The binder, a nanobody, covers a patch of strands and neighbouring loops on a bacterial head-tail adaptor protein, where nonpolar side chains lie among charged ones. All structures and binding effects here are model predictions, and experiments might show otherwise.

Target: MSAGGFRRRVDIYAQVRIDDGAGGYSEGWSLMDTRWGRLINLTARDRIEAMGRQLEVSARLRFRWRDDFPFPALLRIDGSYMLSVGPPVDIGDRRRYLEYDVRSIKEPVAILDPTPTATPQPTPTATE

Starting binder: EVQLVESGGGLVQTGDSLRLSCAASGSISSKDPMAWFRQAPGKQRELVARVSRSGNLIYADFAKVRFTISRDTAKQTVYLQMSSLRPEDTAVYYCAVVKDYIAYWGQGTQVTVSS

Predicted starting complex, target first:
Amino acid sequence: MSAGGFRRRVDIYAQVRIDDGAGGYSEGWSLMDTRWGRLINLTARDRIEAMGRQLEVSARLRFRWRDDFPFPALLRIDGSYMLSVGPPVDIGDRRRYLEYDVRSIKEPVAILDPTPTATPQPTPTATE
Amino acid sequence: EVQLVESGGGLVQTGDSLRLSCAASGSISSKDPMAWFRQAPGKQRELVARVSRSGNLIYADFAKVRFTISRDTAKQTVYLQMSSLRPEDTAVYYCAVVKDYIAYWGQGTQVTVSS
């Protein structure tokens, strides 16, 4: 858990394939983790660069680096959903920060798990 | 490829406790999220509890007080300890894991709580 400017609790969903047991499969978003993150607003220059590349980018989400962040990712922060635009980037290849370009979406499609309301708990209990 | 086997279901009385187990075959790691879902007759499947990729425990509101999820990584097993069971907890309980962006489901175990 980080407090140094990483003050937003972000739910991180991965796109998964699910066998529905009825002879087919579906795709949906499954909650993988909840992490502390930092929301970074785009500058006007950033917006112009994204438009020139035909990318719809609303913001950036920065996390402490880990090797297990998904792509594509659906990211939920304060009740709002954002979709990753491109894979997450290890800033400067230093394994310190990881960053997603994201775009806001109004209605999530095919969330397979309900949004959790849980209070984070300490390390899971090992078998007695 | 992962297969999940639930066990521990059965018929119990209101107020009883029950421990469900879900053992995974195939290779999974502590970073593969595992969860319990349930489905009562005529209702949609709903999350009960999850162990996230980083080890956070996440519970549905109805489960926060009465149910505890835990994982034994060495045995590749996730547990659901259910206490103070009520008739409305009657459902088929399913285990799930996400590995390599594929969600695997168990066949389910029936829990029936009589009044």

Numbering is sequential along each chain, not by an antibody scheme. Edited residues are the binder's, and the residues they touch are the target's. Each variant is made from and compared with the parent, the best design so far.

## Variant 1

Q: S54, in CDR2, hydrogen-bonds to target D33 through its side chain and backbone. Would S54→N strengthen the predicted grip?

A: No, it weakens it greatly, leaving no reliable pose. Asparagine is polar too, but may be too long for serine's bonding geometry.

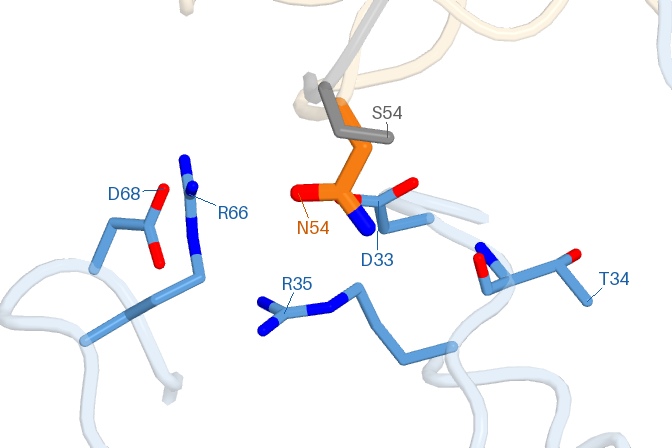
S54→N laid onto the parent's pose near D33 and T34, with the old side chain gray, the new one orange and target residues blue. Here and below, any dashes link polar atoms that lie close in one sampled model; the text goes by what most predictions agree on, which may be fewer bonds.

## Variant 2

Q: R50 (CDR2) touches target L31 and forms a salt bridge with D113. A103 (CDR3) touches I18 and pairs backbones with R17. Is the R50→H, A103→P variant a weaker or stronger partner?

A: Far weaker, as modelled, with no dependable placement. Histidine is short and mostly neutral, and proline has no backbone NH to donate. Either could be responsible.

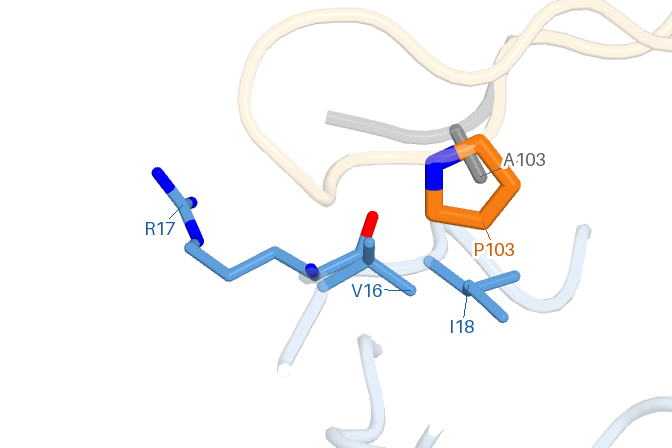
A103→P laid onto the parent's pose near target V16, R17 and I18.

## Variant 3

Q: N56 (CDR2) hydrogen-bonds to the backbone of target T34. Y101 (CDR3) rests against A14 and P70 and pairs backbones with R17. Would N56→D with Y101→F tighten or loosen the grip?

A: Loosen it sharply, the prediction says, and the pose becomes uncertain. Phenylalanine keeps the ring, so aspartate's charge near target D33 is a suspect, though the edits are not separated.

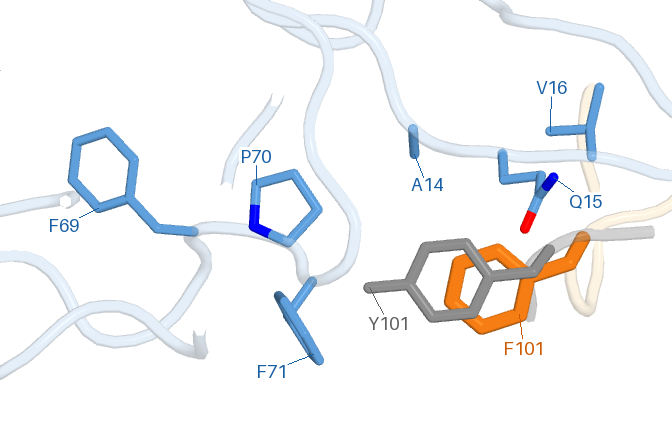
Y101→F near target A14, V16 and P70.

## Variant 4

Q: I58 (CDR2) only grazes target L31, T34 and P116, while Y101 lies against A14 and P70. Would I58→W with Y101→S strengthen binding?

A: No, predicted binding falls steeply, and no clear pose emerges. Tryptophan may crowd the interface, serine gives up the ring, or both may matter.

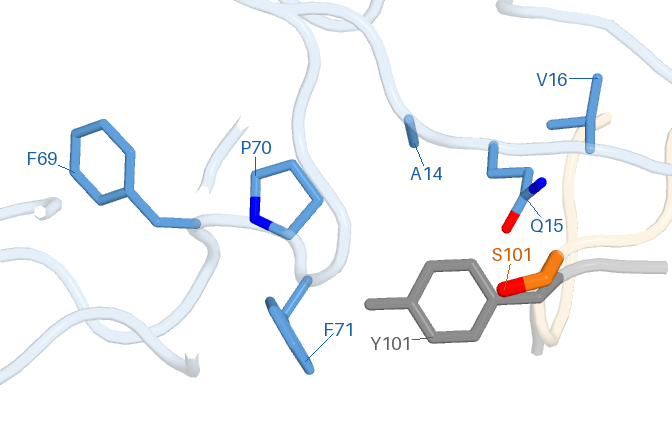
Y101→S near target A14, V16 and P70.

## Variant 5

Q: S52 (CDR2) touches and hydrogen-bonds to target D33, and N56 bonds to the T34 backbone. Is the S52→P, N56→Q variant weaker or stronger?

A: Much weaker, it is predicted, with no trustworthy pose. Proline might distort CDR2, or glutamine might overshoot its partner.

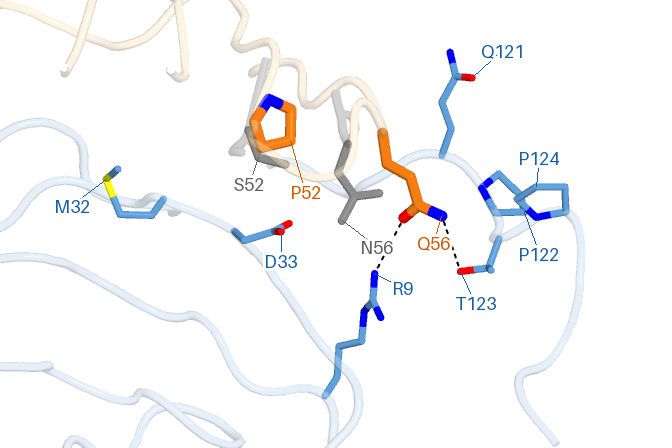
S52→P and N56→Q with target M32, D33 and P122.

## Variant 6

Q: Would S54→I, replacing the serine bonded to target D33, tighten or loosen the grip?

A: Loosen it greatly in the model, which cannot settle on a pose. Isoleucine probably puts nonpolar bulk where the carboxylate favors a hydroxyl.

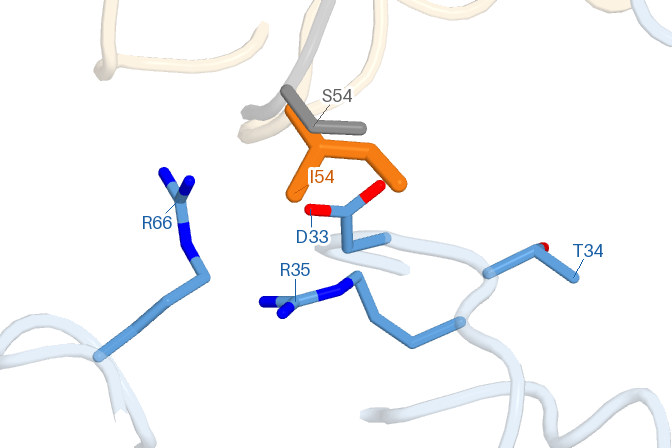
S54→I laid onto the parent's pose near target D33, T34 and R35.

## Variant 7

Q: P33 (CDR1) sits against target M32, and Y59 (CDR2) has no lasting target contact. Would P33→K with Y59→A strengthen binding?

A: No, the computed grip is far weaker and the placement unreliable. Lysine may suit the nonpolar methionine poorly, or removing tyrosine may unsettle the binder itself.

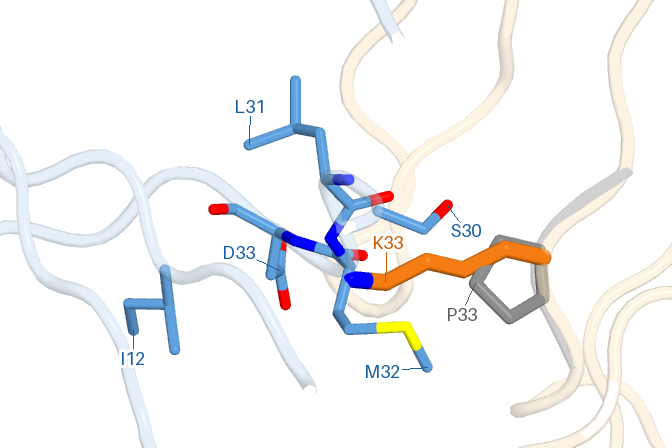
P33→K laid onto the parent's pose near target L31, M32 and D33.

## Variant 8

Q: S54→G removes the side chain that bonds to target D33. Is this variant a weaker or stronger partner?

A: Far weaker, by prediction, without a dependable pose. Glycine adds no bulk, so crowding cannot explain every loss here. The hydroxyl itself likely matters.

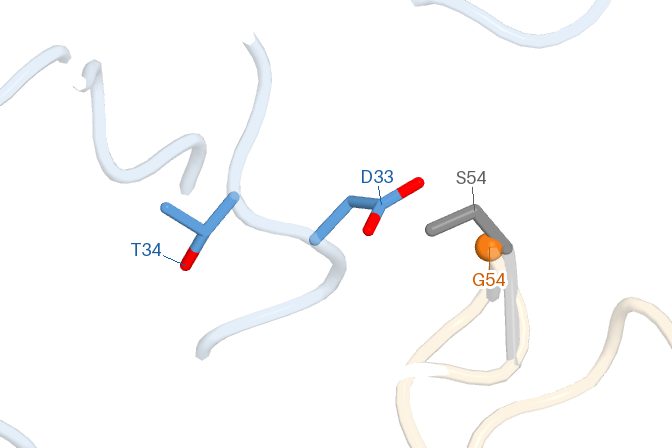
S54→G laid onto the parent's pose near target D33 and T34.

## Variant 9

Q: P33 touches target M32, while R50 meets L31 and pairs with D113. Would P33→L with R50→S tighten or loosen the grip?

A: A large loosening is predicted, and the pose is unresolved. Serine cannot make the salt bridge and leucine lacks proline's rigidity, but neither effect is isolated.

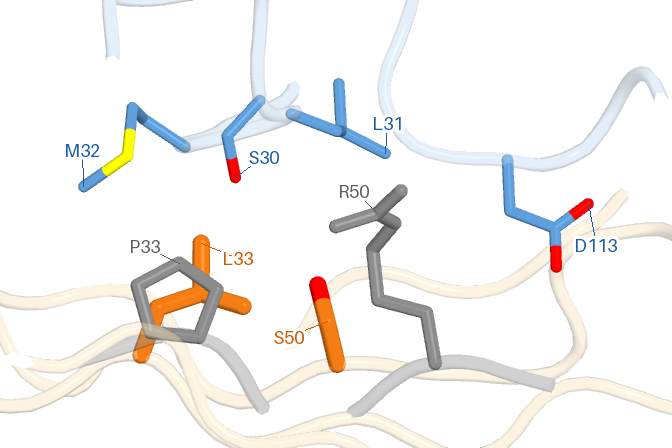
P33→L and R50→S near target L31, M32 and D113.

## Variant 10

Q: In CDR3, Y101 contacts target A14, P70 and the R17 backbone, and I102 just brushes R17. Would Y101→L with I102→N strengthen binding?

A: No, it weakens the modelled grip, and the pose moves. L101 keeps the backbone pairing and N102 hydrogen-bonds to R17, but the A14 and P70 contacts vanish. The new bond apparently does not make up for them.

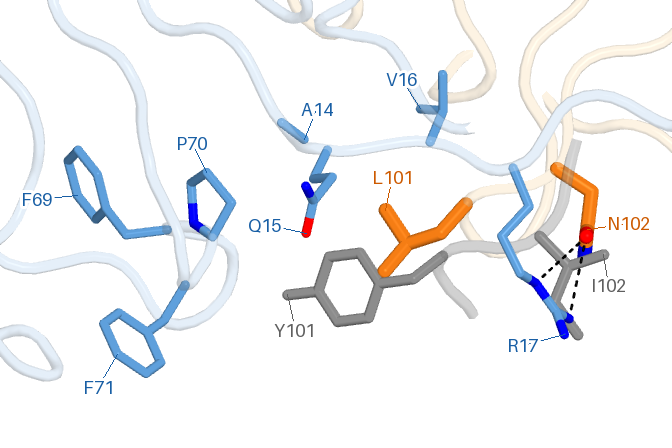
Y101→L and I102→N near target A14, R17 and P70.

## Variant 11

Q: I58 lies lightly against target L31, T34 and P116. Is the I58→Q variant weaker or stronger?

A: Apparently neither, as computed, so the parent stays. The binder shifts, Q58 skims only L31, and binder I102 settles against target R17. Position 58 seems to contribute little.

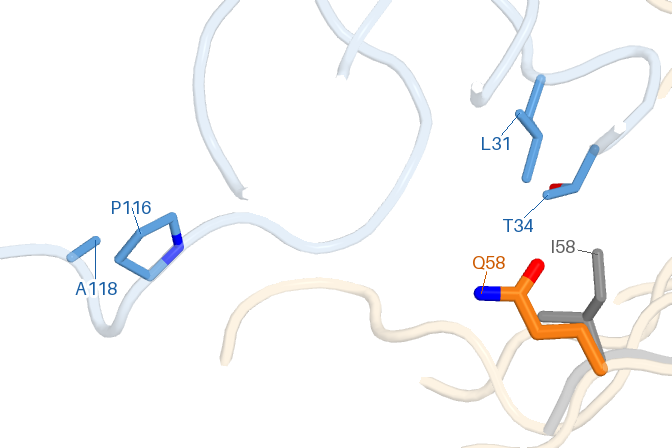
I58→Q near target L31, T34 and P116.

## Variant 12

Q: Would S54→D, at the serine that hydrogen-bonds to target D33, tighten or loosen the grip?

A: Loosen it severely, the model predicts, with no credible pose. Aspartate likely repels D33 and, like the other replacements, lacks serine's small hydroxyl donor.

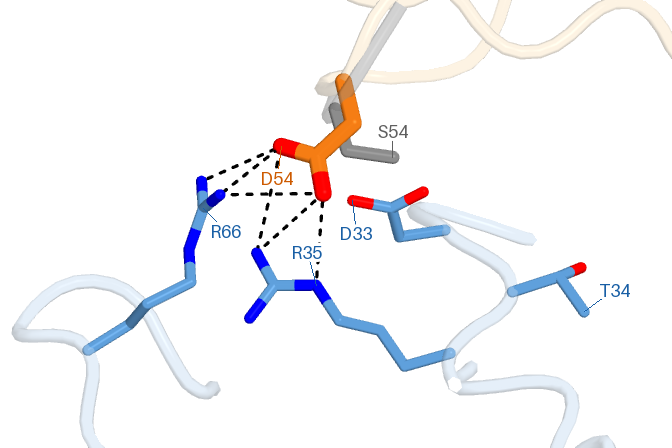
S54→D near target D33, T34 and R66.

## Variant 13

Q: R53 (CDR2) lies against target M32, D33 and D68, pairs backbones with M32 and hydrogen-bonds to the D68 backbone. Would R53→K strengthen binding?

A: No, predicted binding weakens. In a shifted pose, lysine keeps the backbone pairing and still touches D68, but loses the rest. Arginine's broad guanidinium group seems to offer more than charge.

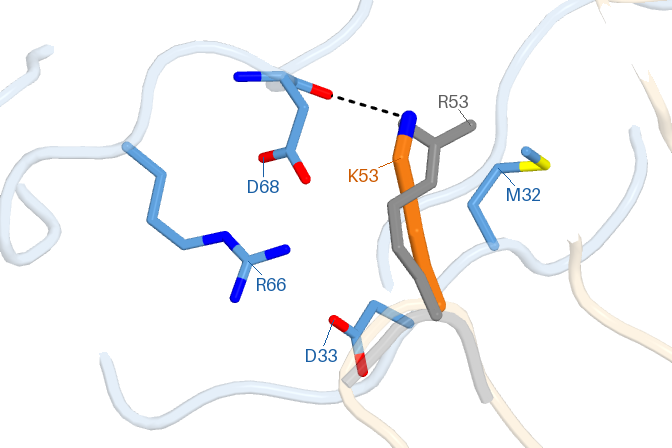
R53→K near target M32, D33 and D68, with the old binder laid onto the new pose.

## Variant 14

Q: Y101 nestles against target A14 and P70 and pairs backbones with R17. Is the Y101→A variant weaker or stronger?

A: Weaker, the prediction suggests. The pose shifts and only the backbone pairing survives, as with leucine. This lone edit supports a role for the ring against A14 and P70.

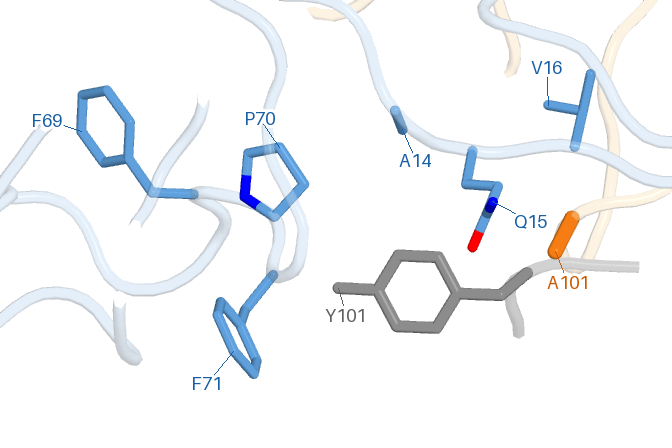
Y101→A near target A14, V16 and P70.

## Variant 15

Q: G55 (CDR2) makes no steady contact with the target. Would G55→R tighten or loosen the grip?

A: Loosen it, as modelled. The pose moves and arginine finds no stable partner, so contacts do not explain the loss. Perhaps the turn needs glycine's flexibility.

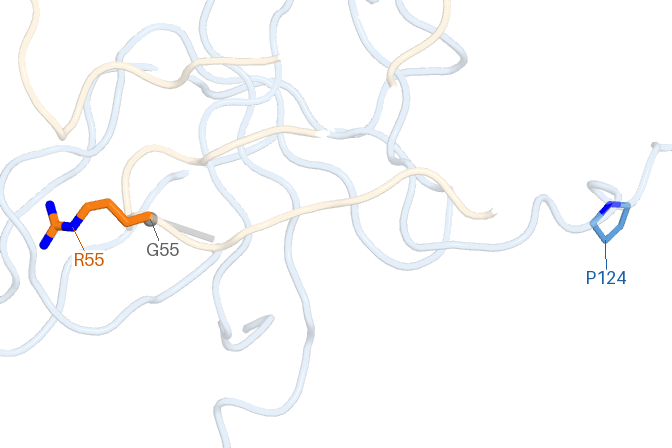
G55→R with target P124.

## Variant 16

Q: S52 touches target D33 and hydrogen-bonds to it. Would S52→L strengthen binding?

A: Yes, it strengthens predicted binding, and this variant becomes the parent. The pose adjusts, and leucine gives up the hydrogen bond but lies across L31, M32 and D33. Covering this partly nonpolar stretch appears to be worth more.

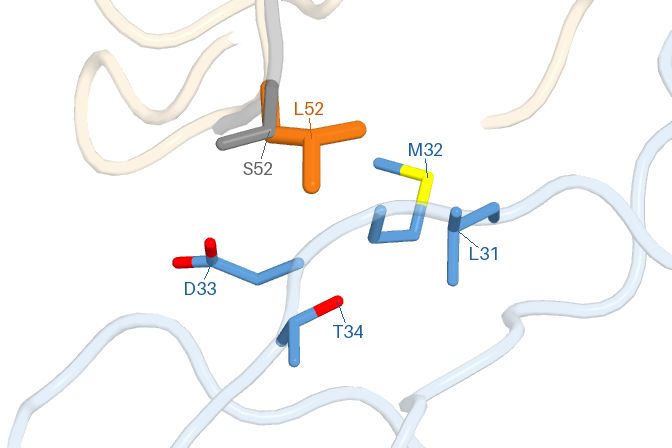
S52→L near target L31, M32 and D33, with the old binder laid onto the new pose.

## Variant 17

Q: In the L52 parent, K31 (CDR1) sits near the like-charged target R66, while A103 touches P114 and pairs backbones with R17. Is the K31→R, A103→Q variant weaker or stronger?

A: Stronger, it is predicted, and both edits are kept. R31 remains near R66 but forms salt bridges with D67 and D68, also resting against D68. Q103 keeps the backbone pairing, trades P114 for V16 and I18, and hydrogen-bonds to S30.

As the pose shifts, binder R45 reaches target T115, and binder N56 gains hydrogen bonds to D33 and T34. The added reach of either new side chain could explain the gain.

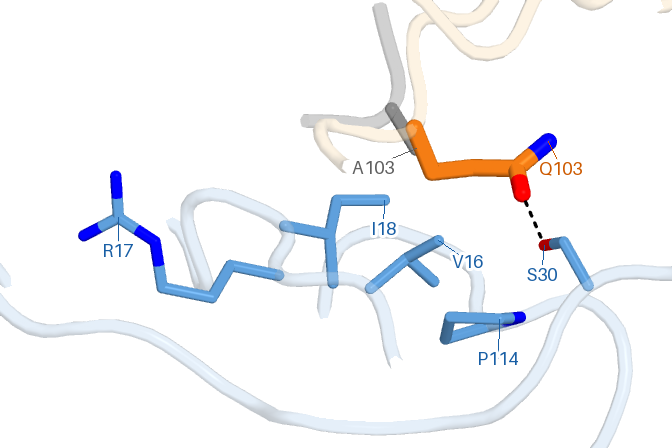
A103→Q near target V16, R17, I18 and S30.

## What the target favors

The best design carries K31→R, S52→L and A103→Q. It is predicted to bind far better than the start, with a confidently modelled interface.

Final binder: EVQLVESGGGLVQTGDSLRLSCAASGSISSRDPMAWFRQAPGKQRELVARVLRSGNLIYADFAKVRFTISRDTAKQTVYLQMSSLRPEDTAVYYCAVVKDYIQYWGQGTQVTVSS

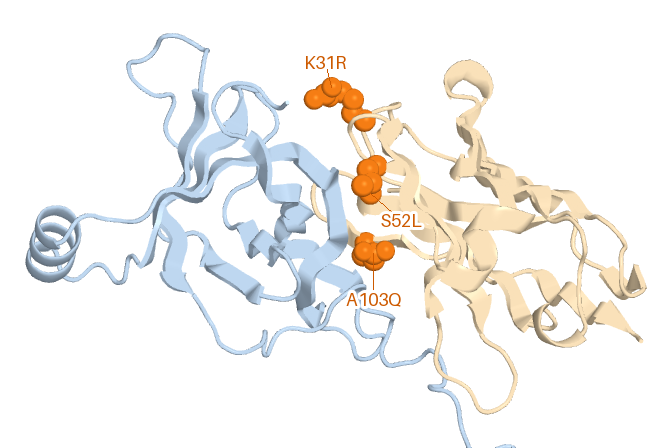
The whole final complex, with the target pale blue, the binder pale orange and the changed side chains as orange spheres.

Along target L31 to T34, the predictions favor a CDR2 with nonpolar leucine at 52, a small hydroxyl at 54 for D33, and arginine at 53 reaching toward D68. Along target A14 to I18, they favor CDR3 backbone pairing with R17 and tyrosine at 101 against A14 and P70.

Less certain, because they were only edited in pairs, are the binder's R31 for target D67 and D68, Q103 for V16, I18 and S30, R50 for D113, P33 for M32, and N56 for D33 and T34. The framework residues F37, R45 and W105 cover target D113 to P116 but are untested.

Binder position 58 tolerates glutamine. The predictions argue against replacing S54, shrinking Y101, swapping R53 for lysine or putting arginine in place of G55.